# Mutating a Nanobody Against a DNA Repair Protein

The target is a DNA repair protein from Pseudomonadota.

Target sequence: MNTMTVDDFHATIEFDPELDMFRGEILGLNGGADFYGKNPKELRTELKRSLQTFLDVCKEKGIEPRRHIA

Starting nanobody, numbered sequentially: QVQLVESGGGLVQPGGSLRLSCAASGFTFRRYYVNWYRQVPGQGLEWVTSIDRHNDIDYADSVKGRFTVSRDNPKSTVSLQMNSLKPEDTGVYYCMALFTLGGPQVHWGQGTQVTVSS

The predicted pose of the binder on its target:
């Protein structure tokens, strides 16, 4: 399984045949966030967008964004 | 017009069970991440569980083994079965749907009250 990292957040990448795109899933969140792209550059861009949206929601609602995994 | 509506809250004794439902309309539900959060008095929301479009599920440690989330895409619903309820589970439960294809969108329900008390 392929991985990608932005700003110390890690994501797993896999092909989504239903959409004919790559899907990323950001790990270690108190919540869920994914993103889609056709190539590594798009994936990195969409990871940043999705992560920022999730972090903004967390700030607005007082949610701790990171999960501590034992 | 996107809408999420929670239901199934109520008053229950410790050790009891409740089943919450989150019903969606106005969008292609099967592609959304769905999260459950609960209101902690005097603080922000606490994450409870998440279910993605492929039925990959994560739970907060405080509810593992007691809560079960599931989704029914034909009915555009996500359910949260809550067993072995404790007074600490008391709060307003919100569902949240996240969709990121074509740009991130976040939708919240109005909340449903769960009270666990003798």
């Amino acid at each position: 399984m392929n991985t990608m990292t932005v700003d110390d957040f890690h994501a797993t990448i896999e092909f989504d045949p239903e959409l004919d795109m790559f899907r990323g899933e950001i790990l270690g969140l108190n919540g869920g966030a994914d993103f889609y792209g056709k190539n590594p550059k798009e994936l990195r861009t969409e990871l940043k967008r999705s992560l920022q949206t999730f972090l903004d929601v967390c700030k607005e609602k007082g949610i701790e964004p990171r999960r501590h995994i034992a | 017009q996107v809408q999420l509506v929670e239901s199934g809250g109520g008053l229950v004794q410790p050790g009891g069970s409740l089943r919450l439902s989150c019903a969606a309309s106005g969008f292609t539900f099967r592609r959304y991440y769905v999260n459950w959060y609960r209101q902690v008095p005097g603080q922000g929301l606490e994450w409870v569980t998440s279910i993605d479009r492929h039925n990959d599920i994560d739970y907060a440690d405080s509810v593992k083994g007691r809560f079960t989330v599931s989704r029914d895409n034909p009915k555009s619903t996500v359910s949260l079965q809550m067993n072995s309820l404790k007074p600490e589970d008391t709060g307003v439960y919100y569902c949240m749907a996240l969709f990121t294809l074509g740009g991130p969108q976040v939708h919240w329900g109005q909340g449903t009250q769960v009270t666990v008390s003798s």

All structures and binding outcomes here come from computation, not experiment.

## R30W

R30W, in the nanobody's CDR1, leaves predicted binding unchanged. Arginine forms a salt bridge with target E18, whereas tryptophan only grazes it, and binder R53 loses its hydrogen bond to target Y36. Neither interaction seems essential. The starting design remains the current lead.

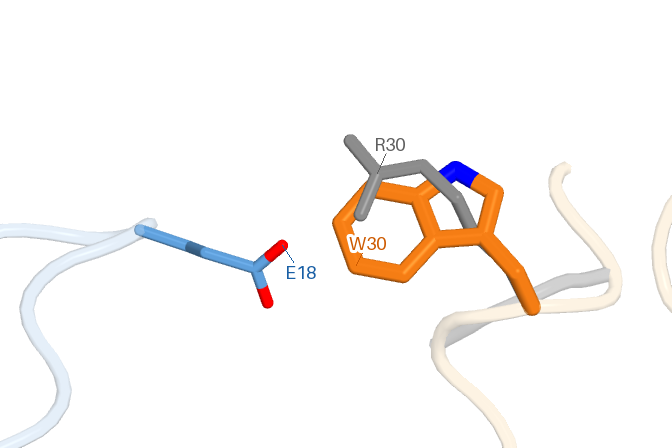
R30W beside target E18, with the old side chain gray, the new one orange and target residues blue. Only one of the repeated predictions is pictured each time, with dashes for its possible hydrogen bonds; the text goes by what most predictions agree on, which may be fewer bonds.

## H54R/L101M

This mutant ranks level with the current lead. In CDR2, H54 hardly reaches target R23, while R54 forms salt bridges with target E14 and D16. Repulsion from nearby target R23 may offset that gain. In CDR3, M101 keeps target L19 and Y36 but loses M21, and binder Y33 stops packing against target E25.

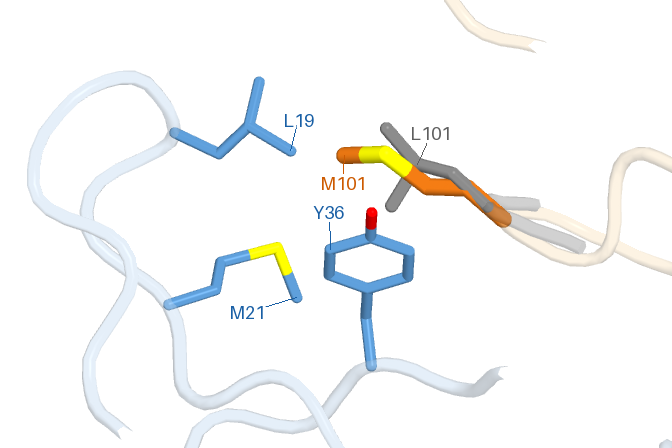
L101M with target L19, M21 and Y36.

## L98V/L101V

The predicted effect of shortening both CDR3 leucines to valine is neutral. Position 98 gives up target A33 and merely brushes G32, while position 101 retains only target Y36. Contacts from binder Y33, R53 and V106 also disappear, so the contacts do not explain why the ranking holds.

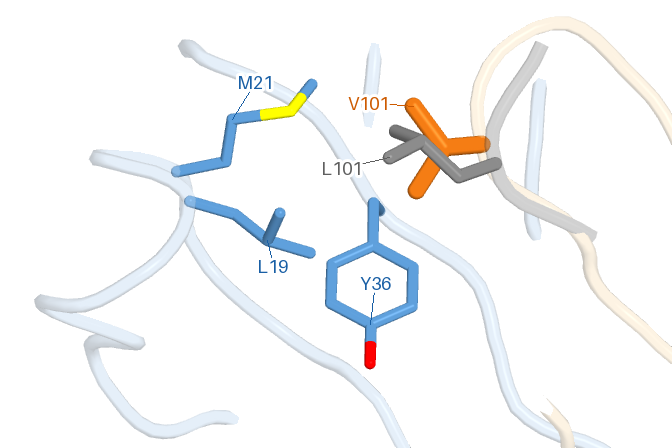
L101V with target L19, M21 and Y36.

## Y33V/S50Q

Predicted binding is unchanged with Y33V/S50Q. In CDR1, Y33 hydrogen-bonds to target E25 and lies across G32, A33 and D34, a patch that the smaller valine largely vacates. CDR2 position 50 only skims the target as either serine or glutamine. New packing between binder F99 and target Y36 may compensate.

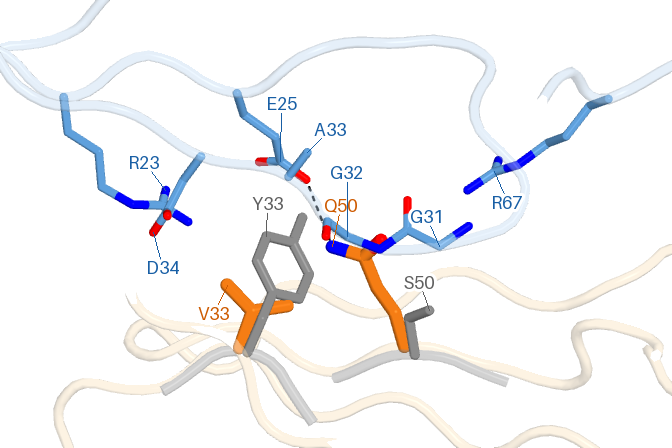
Y33V/S50Q among target R23, E25, G31 to D34, and R67.

## L101M

Alone, L101M is expected neither to help nor to hurt. Methionine covers target L19, M21 and Y36 as leucine does, suggesting that either hydrophobic side chain suits this patch. Binder Y33 loses its packing against target E25, and binder R53 its hydrogen bond to target Y36, at no evident cost.

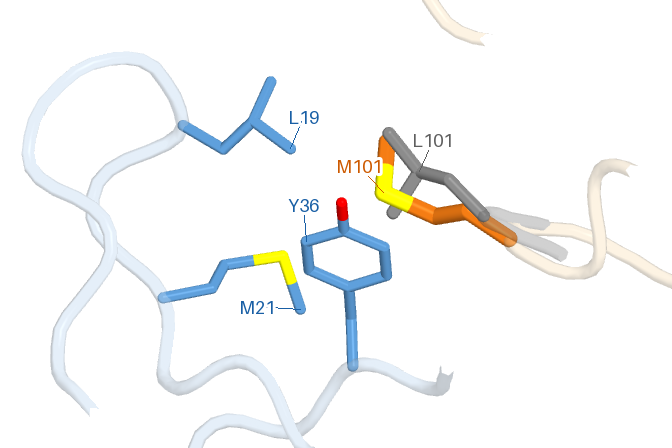
L101M alongside target L19, M21 and Y36.

## R30H/D52Q/V106F

With a mutation in each CDR, this mutant ranks about the same as the current lead. H30 and Q52 give up salt bridges with target E18 and R23, respectively, although Q52 also removes a negative charge near target E25. F106 extends valine's contact with target V57 to T53 and F54 on the same helix, and binder R31 now meets target L19. Added packing may balance the lost charge pairs.

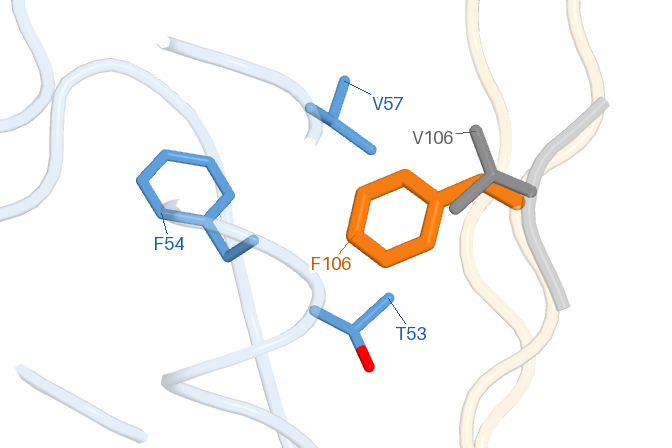
V106F with target T53, F54 and V57.

## N35R/L101Q

Predicted binding is far weaker for N35R/L101Q. In the current lead, N35 of CDR1 rests against target G31 and hydrogen-bonds to the G32 backbone, while binder L101 covers a hydrophobic patch. The mutant cannot be placed reliably, so its contacts are unknown. Arginine may crowd the target backbone, or polar glutamine may suit the patch poorly, but the two effects cannot be separated.

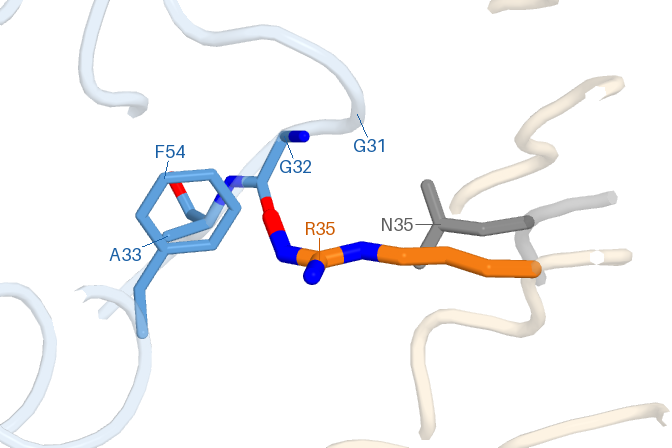
N35R with target G31, G32, A33 and F54.

## S50Y/D52E

These CDR2 mutations have a neutral predicted effect. Tyrosine lies against target G31 and G32, which serine scarcely reaches. Glutamate, like aspartate, pairs with target R23 while sitting near the negative E25, so the charge pattern is preserved.

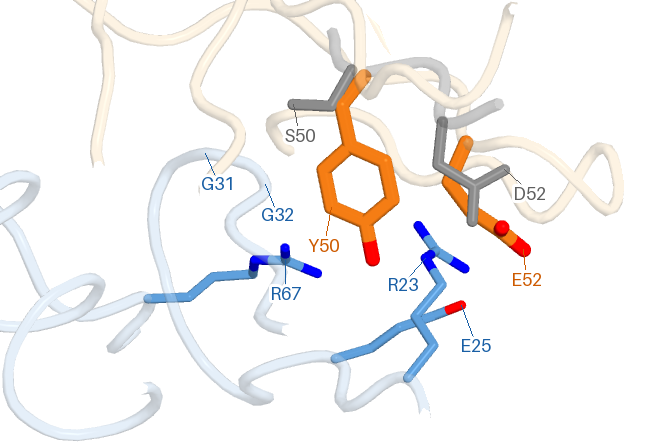
S50Y/D52E with target R23, E25, G31, G32 and R67.

## S50L

S50L leaves predicted binding unchanged. Leucine turns serine's glancing contact with target G31 into real packing, but filling this space appears to offer little.

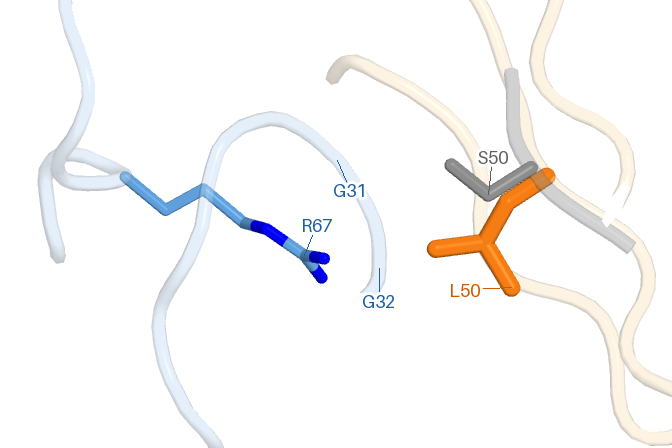
S50L near target G31, G32 and R67.

## R30Y

The R30Y mutant ranks alongside the current lead. Tyrosine loses the salt bridge to target E18 and finds no lasting partner, while binder R53 loses its hydrogen bond to target Y36. As with tryptophan, the result suggests that position 30 does not need its charge.

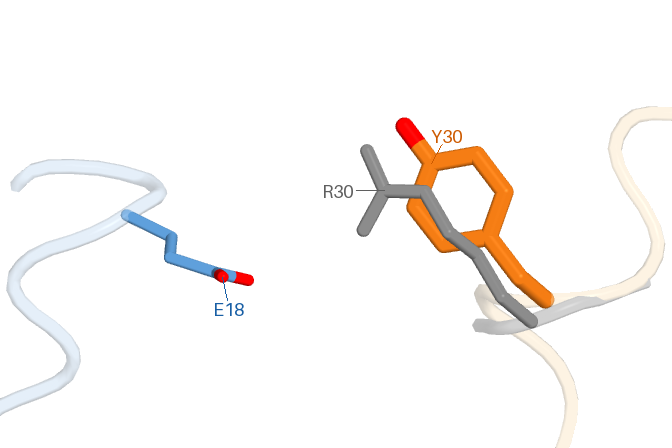
R30Y with target E18.

## N55G/T100S

Predicted binding is improved by N55G/T100S, which becomes the current lead. CDR2 position 55 has no stable contact before or after. In CDR3, serine keeps threonine's hydrogen bond to the backbone of target D34 but loses the side-chain hydrogen bond and packing there. These contacts do not explain the gain. Glycine might let its loop bend more easily, but neither mutation is tested alone.

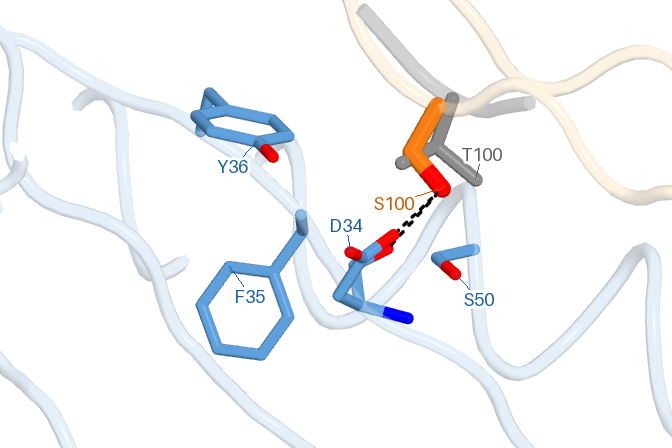
T100S with target D34, F35, Y36 and S50.

## R30H/S50Y/S100A

This combination ranks lower than the current lead and is dropped. H30 replaces the salt bridge to target E18 with a hydrogen bond, and Y50 gains packing against target G31 and G32 plus a hydrogen bond to E25. A100, lacking a hydroxyl, loses the bond to the target D34 backbone. Since R30H and S50Y each appear in neutral mutants, S100A is the likeliest cause, though it is not isolated.

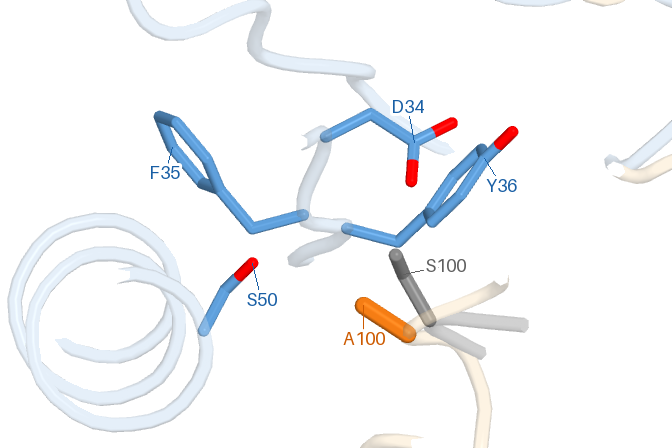
S100A with target D34, F35, Y36 and S50.

## L98F

Predicted binding is stronger with L98F, and it joins the current lead. In the N55G/T100S background, leucine only brushes target G32, A33 and D34. Phenylalanine packs against target A33 and reaches S50 and F54 on the target's helix. The larger ring probably fills a gap between loop and helix, and this single mutation earns the credit.

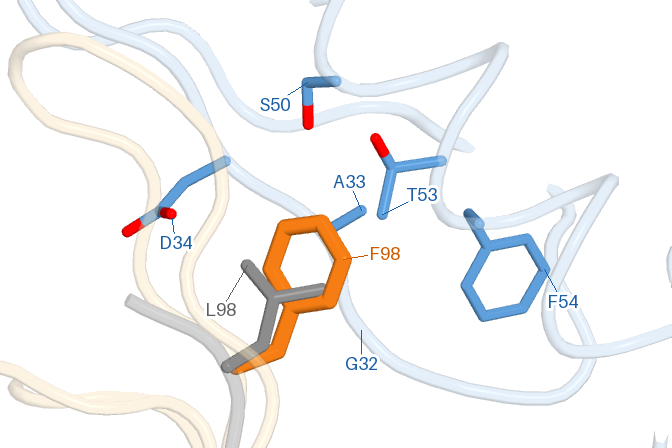
L98F with target G32 to D34, S50, T53 and F54.

## Y33K/F98Y/V106T

Together, these mutations leave predicted binding unchanged, so none is kept. K33 trades much of tyrosine's packing for a salt bridge with target E25 and a hydrogen bond to the G31 backbone. Y98 still meets target A33 and F54 and adds hydrogen bonds to target S50, while T106 slips from target V57.

Elsewhere, binder S100 gains a bond to the target F35 backbone, but binder N35, W47 and R53 lose contacts. The gains and losses may cancel.

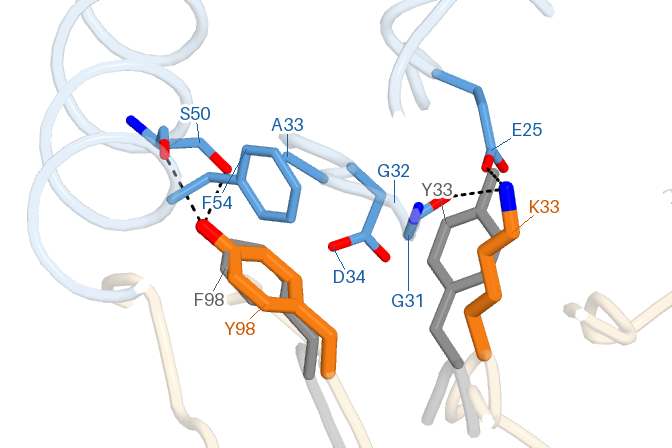
Y33K/F98Y with target E25, G31 to D34, S50 and F54.

## N35K/S100F

N35K/S100F is expected to hurt severely. In the current lead, N35 hydrogen-bonds to the target G32 backbone, and the backbone of binder S100 bonds to target D34 and Y36. No dependable model of the mutant complex emerges. Both mutations add bulk where the chains approach closely, so either could disrupt the fit.

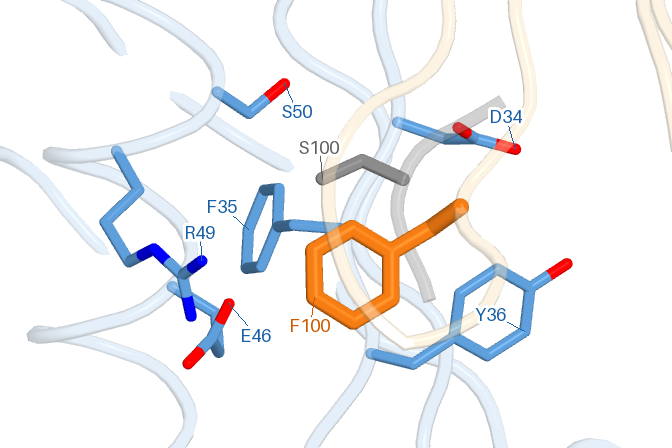
S100F laid onto the earlier design's pose, with target D34, F35, Y36, E46, R49 and S50.

## Y33R/R53M/H54Y

The predicted effect of Y33R/R53M/H54Y is positive, making it the current lead. R33 replaces tyrosine's hydrogen bond to target E25 with a salt bridge and stays against G32. In CDR2, M53 gives up arginine's bonds to target D16, E18 and Y36, but still packs against target R23, now without a like charge. Y54 also settles against that arginine, which histidine hardly reaches.

Binder R31 takes over the bonds to target D16 and Y36, and binder S100 gains one to the target F35 backbone. Meanwhile, binder N35 loses its bond to target G32, and binder F98 its packing against target S50. Better charge matching is a plausible reason for the gain, though no single mutation can be credited.

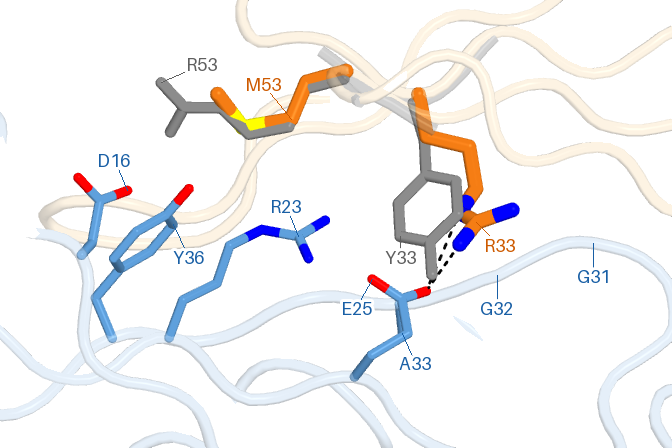
Y33R/R53M with target D16, R23, E25, G31 to A33, and Y36.

## F98M

F98M ranks about the same, and the current lead keeps phenylalanine. Methionine retains target A33 and F54 and adds T53, while binder S100 loses its bond to the target F35 backbone. Hydrophobic reach seems to matter more here than an aromatic ring.

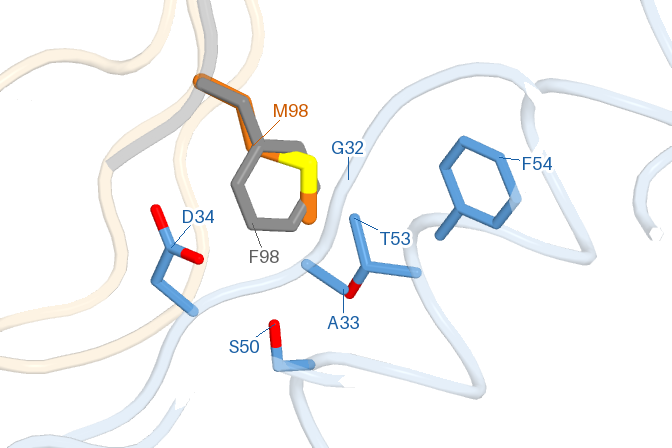
F98M with target G32 to D34, S50, T53 and F54.

## The final design and what the predictions favor

The best design carries Y33R/R53M/H54Y/N55G/L98F/T100S. It ranks far higher than the start, and its interface is modelled with confidence.

Final sequence: QVQLVESGGGLVQPGGSLRLSCAASGFTFRRYRVNWYRQVPGQGLEWVTSIDMYGDIDYADSVKGRFTVSRDNPKSTVSLQMNSLKPEDTGVYYCMAFFSLGGPQVHWGQGTQVTVSS

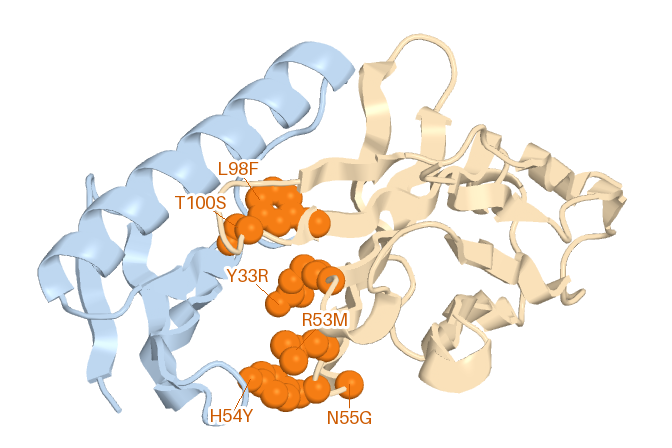
The final complex, with the target pale blue, the binder pale orange and side chains that differ from the start as orange spheres.

In CDR3, the predictions favor a hydrophobic side chain at 98 that reaches target F54, such as phenylalanine or methionine. Position 100 seems to suit a small hydrogen-bonding residue beside the target's D34 to Y36 strand. Binder L101 covers target L19, M21 and Y36, with methionine or valine tolerated, while binder P104 and V106 line the target helix. Framework residues Y37, L45, W47 and W108 complete the interface around target N30, K61 and I63, though none is varied.

In CDR1 and CDR2, the favored combination has arginines at 31 and 33 facing acidic target D16, E18 and E25, with uncharged side chains at 53 and 54 against target R23. Binder positions 30 and 50 appear permissive.

The predictions argue for keeping a hydroxyl at 100 and avoiding long, positive side chains at 35. Both mutants with large predicted losses carry such a residue there, although their partner mutations, a polar residue at 101 and a bulky one at 100, remain suspects too.